This self-contained exercise concerns the DUF1795 domain-containing protein from Scalindua; DUF stands for "domain of unknown function". The chain shown may be one domain of the full protein. The binder is a nanobody, a single antibody domain that reaches its target mainly through three loops, CDR1, CDR2 and CDR3.

Target sequence: MKGKTWIITFYLILTFNGCQSIQIVNNEYSDLQGFYRVTIPGESWEKVKINNEGLAMRNKENNANFAIISHPTGTSKATLDTLYKQLFIGIKERNILKKQYVYINNQRVLHIVLEGELDNLKLRISAYIIKTKDLIYDIVYWSSPDKFDISLDDFERVIKSFKFIGEQRSEV

Starting binder: QVQLQESGGGLVQAGGSLRLSCAASGSISNFYKSGWYRQAPGKQREFVAISFFGILNYAGSVKGRFTISRDNAKNTVYLQMNSLEPEDTAVYYCNVAPYGGEYWGQGTQVTVSA

Here is the predicted structure of the unmutated complex.
């Protein structure tokens, strides 16, 4: 039990109330329901309150965004390829810019970069999709296309810092 | 496979408030997108409020007056509408996108009288 875990996060509110994820010193974010931790970027980024488990952040200077959302795998047999298509079904006029498989913590991960439209908003999106036995992770960065590269390195550092907490079993 | 049931519309005087609800027949914990749209008579449907991975966007005409939210335990998406104006009169539609689908409600009428 780390009582000092709360020092950077102002209000230590009720760590368990409303299924809140724990916030950690040195810009480390731990998600005890998603079983992962990451290092989050610094001062231009602010955490956004969301209604479900996970992390969402917005860059105040250029309005780039990222989120890490997890949800149960259940009995799903969907491939990573199927999962990304399901994730972005609401993005119209999709144009795939990059699609590759990479490894994060010995877990096979789909990395996809695409451009499309969400209700007349032109977006460029970089997503990492992970499927384990227990959870599917959607790790998504997005912005307007003209601002996409400004904070992309910040997001890539979040990806590089991603660590599973506890025992995880990979799905192929 | 997801069914949406909207409620909370009705007649209200200008300056008033309404809260629209959109109850889903299944879990919404994995909805990456939820939103409210509206269509006034003779006009095209327009977006009102969108949550995309938890990040909120509002149409300029409603920003500061309307708030989208959701309650995963009740599988419900909400639109809180404050400081209503006659120009907000429309049929309001709920839209959600869980994995594997995109679903629309049937709409609920909001009428704002002067």

Residues are numbered sequentially along each chain, not by an antibody scheme.

The target site is a greasy surface with charges around it. Strands supply I69, V140 and W142, a helix supplies L83, Q86 and L87, and L118 lies nearby. Target R58, D119 and D138 add charge, as do E53 and K92. In the starting model, binder F52, F53 and I55 (CDR2) cover much of the greasy part, while K33 (CDR1) forms a salt bridge with target D119.

Everything here, structures and outcomes alike, comes from computer prediction; nobody has measured binding. Each round tests replacements on the working design, the best so far. Guess before reading the answer.

## Round 1: position 30

In CDR1, N30Y puts a large aromatic side chain where a small polar one was. Does it help?

Prediction: N30Y scores above the starting design and becomes the working design. N30 makes no steady contact with the target, whereas Y30 packs against target I69 and H71. The likely reason is size: the aromatic ring covers surface that asparagine leaves bare.

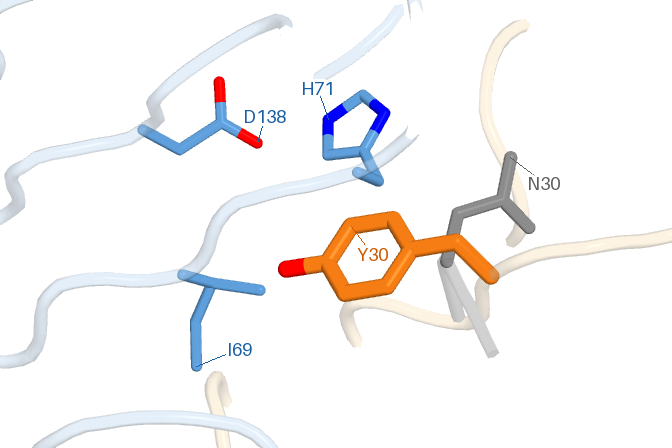
N30Y near target I69 and H71, with the old side chain gray, the new one orange and the target's residues blue. Only one of the repeated predictions is pictured each time, with dashes for its possible hydrogen bonds; the discussion ignores those that don't recur across predictions.

## Round 2: positions 33, 52 and 57

K33R (CDR1) + F52W + N57K (both CDR2) keeps one positive charge, enlarges one aromatic and adds a new positive charge. What happens?

Prediction: the trio underperforms by a wide margin in silico, and the working design stays. Before, K33 pairs with target D119 and packs on L118, F52 packs on I91, L118 and W142, and N57 has no steady contact. The model cannot place the variant confidently, so the contacts offer no explanation, and the three effects cannot be separated.

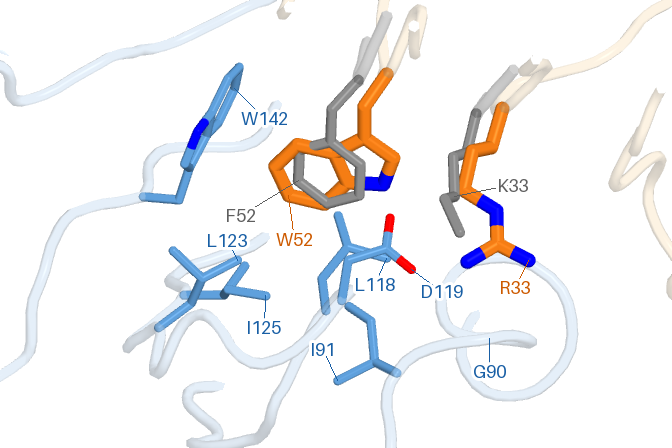
F52W and K33R near target L118, D119 and W142.

## Round 3: positions 32, 52 and 99

Y32I (CDR1) + F52L (CDR2) + Y99R (CDR3) trades three aromatics for two aliphatics and a positive charge. Is that a gain or a loss?

Prediction: the combination scores above the working design and replaces it. I32 still packs on target L87 but gives up hydrogen bonds to the backbone of L87 and G90. L52 keeps L118 and W142 and loses I91. R99 swaps a hydrogen bond with D138 for a salt bridge, and reaches L83. Opposite charges at R99 and D138 may account for part of the gain, even though K33 loses its salt bridge with D119.

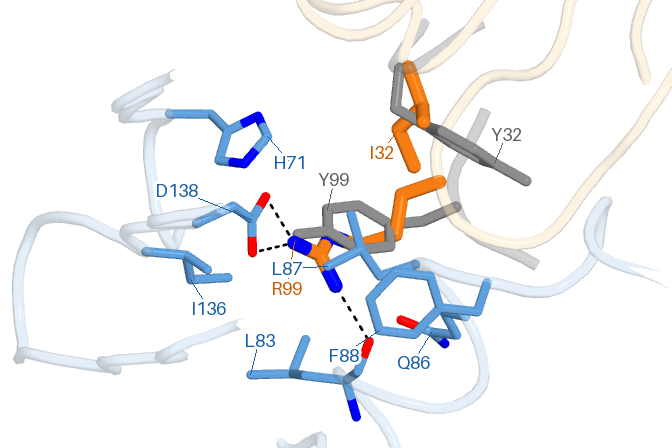
Y99R and Y32I near target L83, L87 and D138.

## Round 4: positions 52, 55 and 56

All in CDR2: L52Y + I55M + L56W. Can this stretch take larger side chains?

Prediction: the variant falls far below the working design, which stays. Y52 keeps target L118 and gains I91 but loses W142. M55 holds the old contacts of I55 and adds M57. W56 loses the backbone hydrogen bond that L56 makes to R58. Hydrogen bonds from N57 to R58 and from G100 to Q86 vanish too. Tryptophan's bulk may disturb the loop, but no single replacement can be blamed.

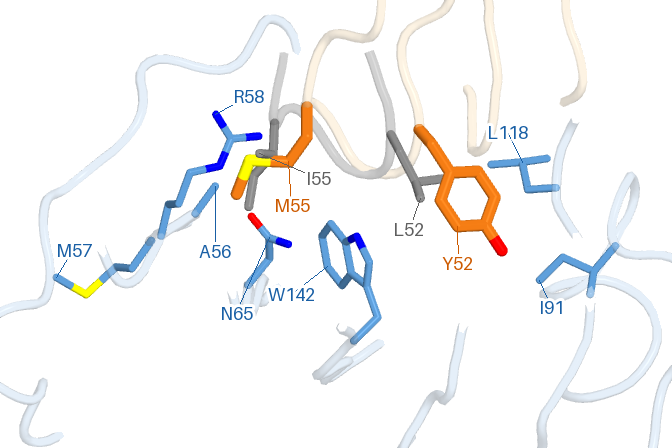
I55M and L52Y near target R58, N65, L118 and W142.

## Round 5: positions 57 and 101

N57D (CDR2) + G101S (CDR3) brings in a negative charge and a small polar group. Which way does the score move?

Prediction: hardly at all; the pair scores level with the working design, which is kept. N57 has a hydrogen bond with target R58, and D57 has a salt bridge with it. Position 101 only grazes I89 either way. Since one polar partner for R58 replaces another, a small net effect seems reasonable.

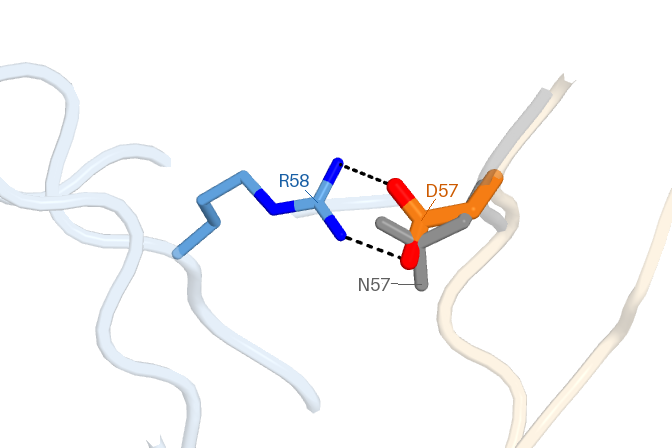
N57D near target R58.

## Round 6: positions 55, 99 and 102

I55M (CDR2) + R99V + E102A (both CDR3) removes two charges. How costly is it?

Prediction: very costly; the variant scores far below the working design, which stays. M55 keeps most of its predecessor's packing. V99, however, has no steady contact where R99 bridges to target D138 and packs on L83, Q86 and L87, and A102 loses the salt bridge that E102 makes with K92. Neither new CDR3 side chain carries a charge, which probably contributes, though the shares are unknown.

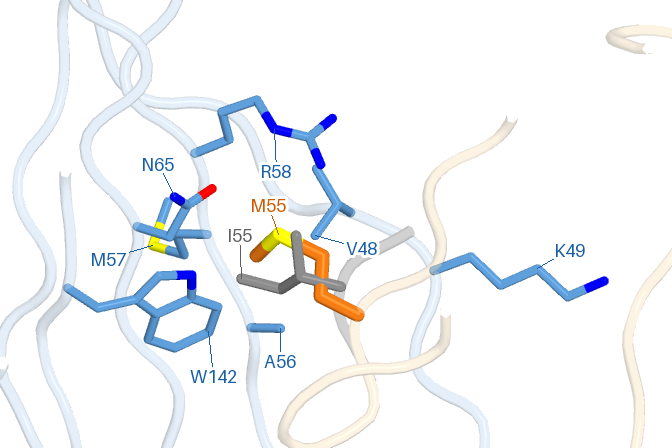
I55M near target A56, R58, N65 and W142.

## Round 7: position 99

R99Y stands alone in CDR3, returning this position to the starting residue. Does the rest of the working design compensate?

Prediction: no; R99Y by itself underperforms by a wide margin in silico, and R99 stays. Y99 packs on target H71, Q86 and L87 and has a hydrogen bond with D138, but the salt bridge there and the contacts with L83 are gone, as is the backbone pairing of G100 with Q86. Losing the positive charge opposite D138 is the likeliest cause.

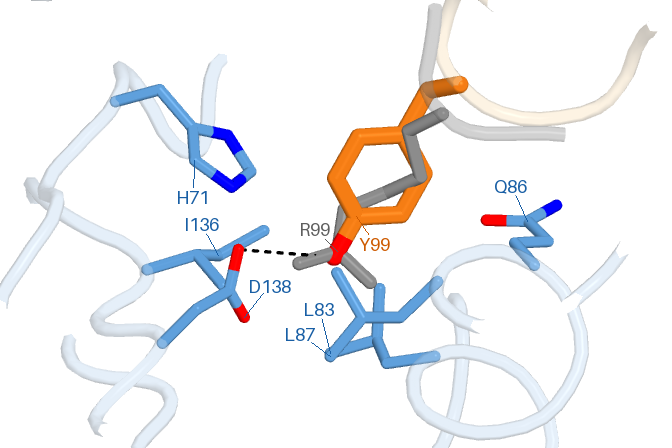
R99Y near target H71, L83, L87 and D138.

## Round 8: positions 30 and 55

Y30N (CDR1) + I55R (CDR2) undoes an earlier replacement and puts a charge in a greasy spot. Better or worse?

Prediction: far worse than the working design, which remains. N30 keeps target H71 but loses I69. R55 gains a hydrogen bond to N65 and still packs on W142, yet it leaves V48 and A56 and sits close to R58. Repulsion between the two positive charges probably hurts, although Y30N may share the blame.

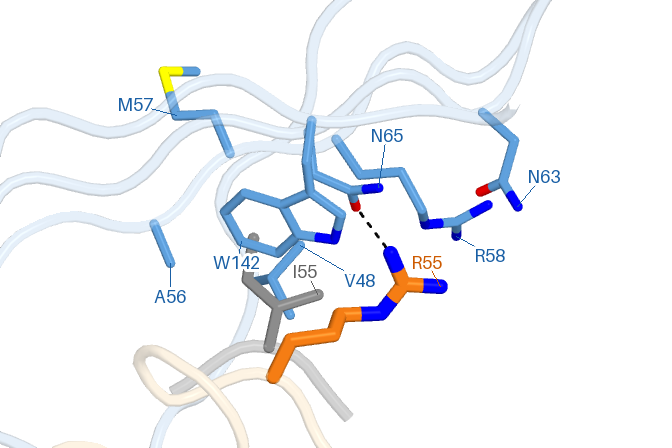
I55R near target A56, R58, N65 and W142.

## Round 9: positions 55, 56 and 99

I55V + L56Y (both CDR2) + R99K (CDR3) is milder, with the charge at 99 kept. Is mild enough?

Prediction: not quite; the variant scores below the working design, which is retained. V55 holds target N65 and W142 but drops V48 and A56, and Y56 keeps its backbone hydrogen bond to R58. K99 preserves the salt bridge with D138 and the packing, but not the hydrogen bond to the backbone of L83. Valine's smaller size may explain some of the loss; the round cannot say how much.

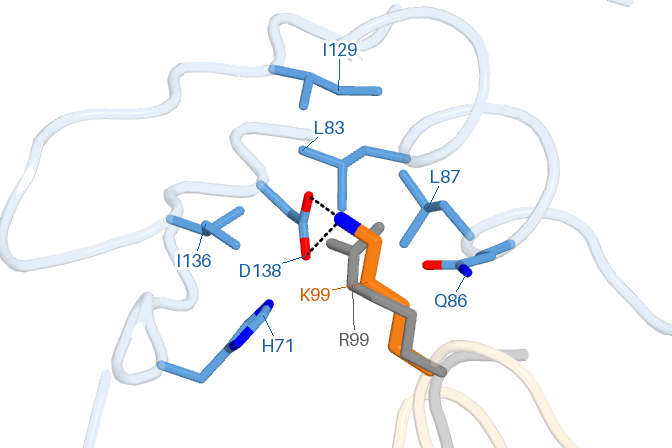
R99K near target L83, Q86, L87 and D138.

## Round 10: positions 51 and 100

S51N (CDR2) + G100R (CDR3) puts a long, charged side chain where glycine has none. Does it find a partner?

Prediction: it does not, and the pair lands far below the working design, which stays. Position 51 has no steady contact before or after. G100 pairs backbone to backbone with target Q86; R100 merely brushes that residue, and neighboring R99 stops packing on it. Arginine's size may be the problem in this tight spot.

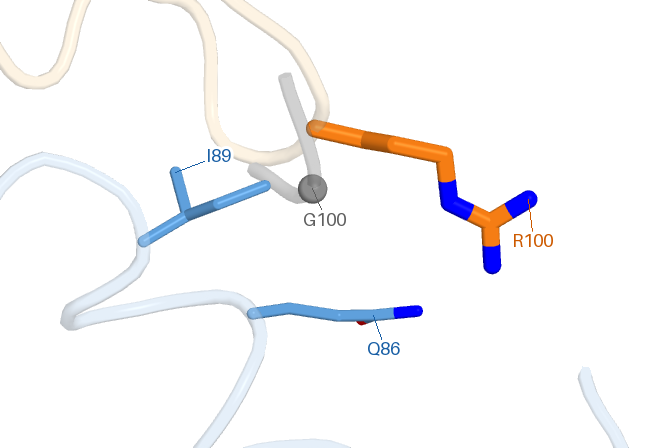
G100R near target Q86 and I89.

## Round 11: positions 32 and 56

I32E (CDR1) + L56A (CDR2) adds a negative charge and trims a side chain. What is the result?

Prediction: the variant underperforms in silico, and the working design stays. E32 still packs on target L87 but lies close to D138, and A56 keeps the backbone hydrogen bond to R58. K33 regains its salt bridge with D119, while N57 loses its hydrogen bond to R58. Two negative charges facing each other, E32 and D138, offer a plausible reason.

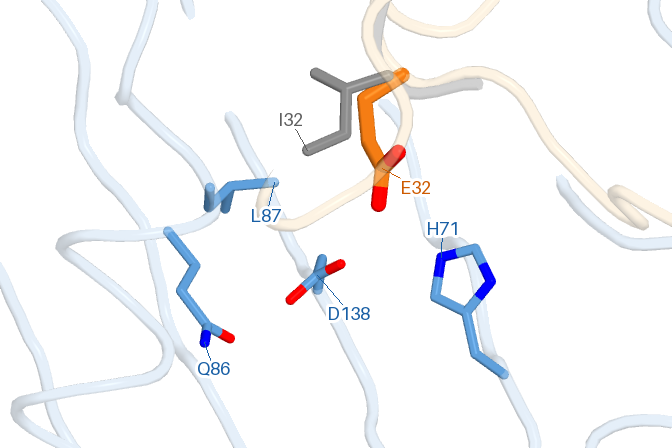
I32E near target L87 and D138.

## Round 12: positions 53, 55 and 100

F53L + I55K (both CDR2) + G100L (CDR3) alters two greasy contacts and the glycine. Can the interface absorb it?

Prediction: the trio scores far below the working design, which is unchanged. F53 packs on target L87, V140 and W142, I55 on V48, A56, N65 and W142, and G100 pairs with the backbone of Q86. With no reliable placement for the variant, its new contacts are unknown. A charged lysine in place of greasy I55 is one suspect among three.

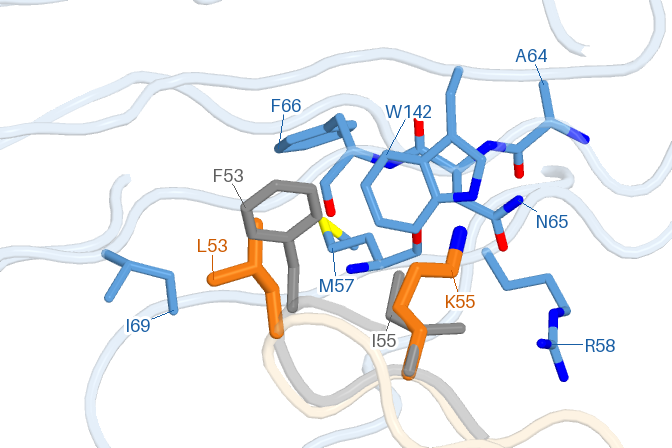
F53L and I55K near target R58, N65, I69 and W142, with the variant laid onto the earlier design's pose.

## Round 13: position 31

F31V shrinks an aromatic in CDR1. Does its size matter?

Prediction: apparently not; F31V scores about level with the working design, which is kept. Neither F31 nor V31 has a steady contact with the target, which fits the flat result.

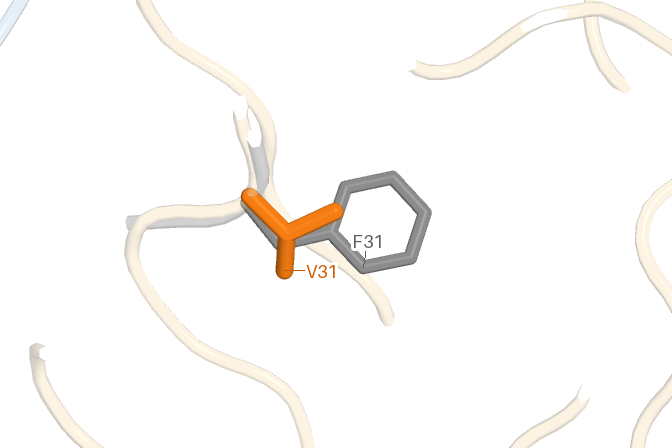
F31V, with no target residue close enough to be drawn.

## Round 14: positions 30, 99 and 101

Y30S (CDR1) + R99Y + G101Q (both CDR3) touches two positions seen earlier and lengthens a third. Where does it land?

Prediction: far below the working design, which stays. Y30 packs on target I69 and H71, R99 bridges to D138, and G101 only skims I89. The variant has no dependable modelled placement, so its contacts cannot be compared. Loss of the charge at 99 may be enough, since R99Y alone also does badly.

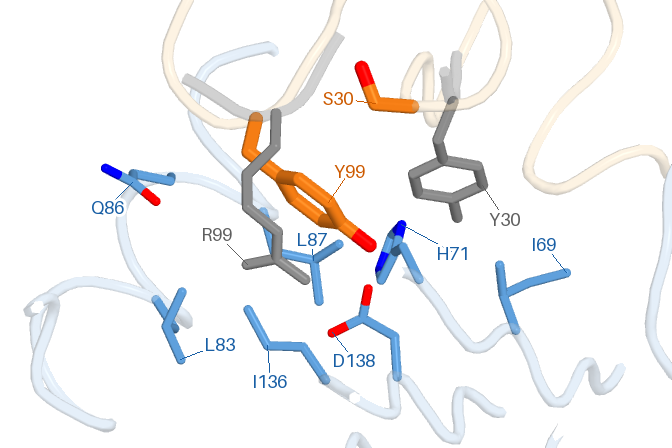
R99Y and Y30S near target I69, H71, L87 and D138, with the variant laid onto the earlier design's pose.

## Round 15: positions 31, 57 and 98

F31V (CDR1) + N57D (CDR2) + P98L (CDR3) joins two replacements already seen with a new one. Does the sum differ from the parts?

Prediction: the trio outperforms the working design in silico and takes its place. The contacts do not explain why. V31 and L98 only graze target N52 and I89, and D57 has no steady contact here. Y30 exchanges I69 for P72, I55 leaves V48, and G100 loses its pairing with Q86. P98L is the untested member, but no round isolates it.

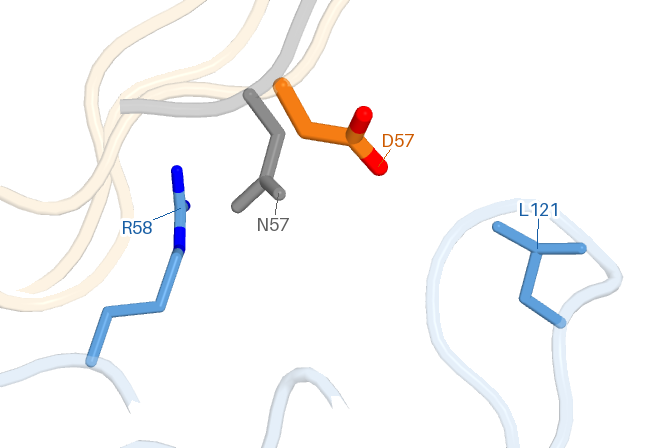
N57D near target R58 and L121.

## Round 16: positions 53, 54 and 56

F53P + G54N + L56N reshapes CDR2. How does the loop cope?

Prediction: badly; the variant scores far below the working design, which stays. F53 packs on target L87, V140 and W142, G54 brushes V48, K49 and I50, and L56 has its backbone hydrogen bond to R58. The model finds no trustworthy placement afterward. Losing the aromatic ring at 53 probably matters, but the three replacements remain entangled.

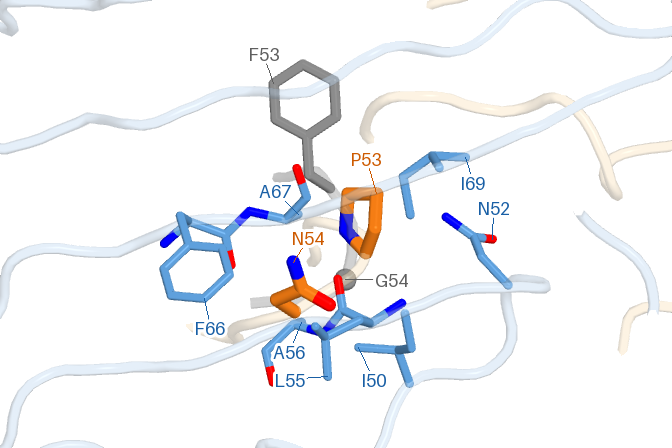
F53P and G54N near target A56, F66 and I69, with the variant laid onto the earlier design's pose.

## Round 17: positions 29, 50 and 98

S29A (CDR1) + I50V (CDR2) + L98W (CDR3) changes three residues at the edge of the contact. Is the edge forgiving?

Prediction: only partly; the variant scores below the working design, which is kept. A29 and W98 graze target N52 and I89, just as S29 and L98 do. I50 lightly touches L118 and D119, and the smaller V50 has no steady contact. That loss is slight, so the contacts explain little.

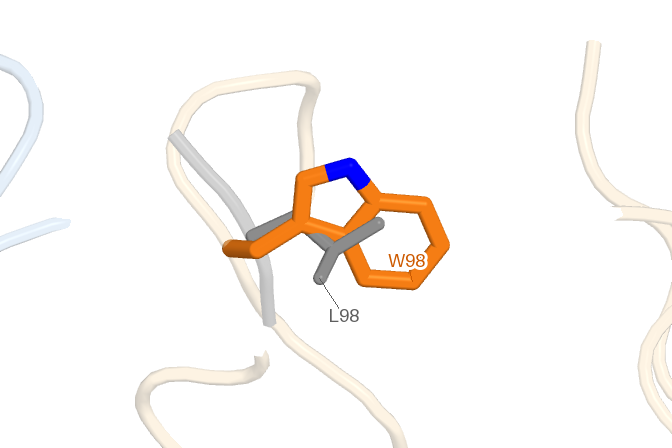
L98W, with no target residue close enough to be drawn.

## Round 18: positions 29 and 52

S29R (CDR1) + L52Y (CDR2) adds a positive charge and restores an aromatic at 52. What now?

Prediction: the pair scores above the working design and replaces it. S29 only grazes target N52, while R29 forms a salt bridge with E53. Y52 packs on L118 and W142, as L52 does, and K33 regains its salt bridge with D119. The new pairing of opposite charges at R29 and E53 is a reasonable explanation, though L52Y may contribute.

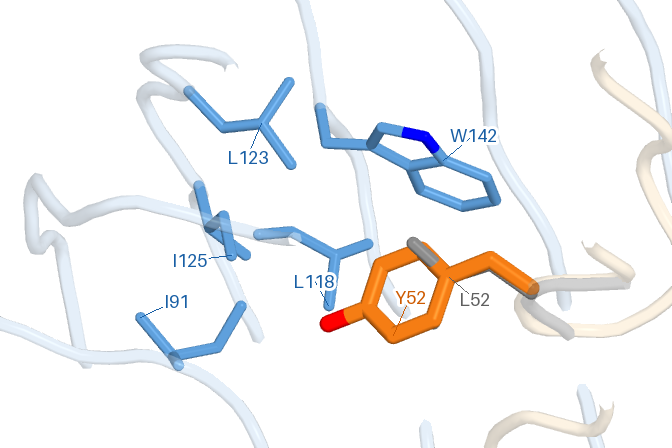
L52Y near target I91, L118 and W142.

## The best design

The design from round 18 is the overall best, and it scores far above the starting one in silico.

Final binder: QVQLQESGGGLVQAGGSLRLSCAASGSIRYVIKSGWYRQAPGKQREFVAISYFGILDYAGSVKGRFTISRDNAKNTVYLQMNSLEPEDTAVYYCNVALRGGEYWGQGTQVTVSA

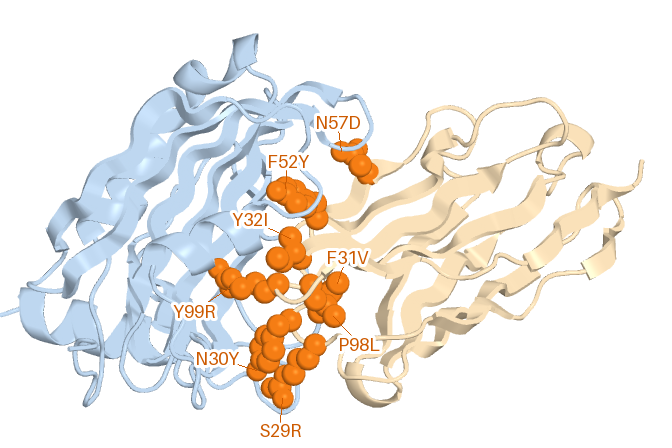
The whole final complex, with the target pale blue, the binder pale orange and the side chains that differ from the start shown as orange spheres.

## What this target wants from a binder

The predictions favor a greasy center ringed by matched charges. The clearest lessons come from replacements tested alone. Position 30 favors a tyrosine, which in the final model packs on target H71 and P72. Position 99 favors arginine, whose positive charge meets D138; tyrosine there is far worse, and lysine appears only in a losing combination.

Other lessons are less certain because replacements came together. In CDR2, keeping F53 and I55 looks wise: every round that changes either one loses, and charged side chains at 55 look especially risky near target R58. Position 52 depends on its surroundings, since tyrosine appears in both a losing and a winning combination; in the final model Y52 packs on L118 and W142. At position 32, a greasy isoleucine over L87 is favored, and a negative charge near D138 is best avoided.

Around the rim, K33 facing D119 and R29 facing E53 supply positive charge where the target is negative, and D57 supplies the opposite charge for R58. Bulky side chains at G100 appear only in losing combinations, so glycine is the safer choice, even though its pairing with Q86 is not essential to every gain. Position 31 tolerates change, and the benefit seen with P98L remains unexplained.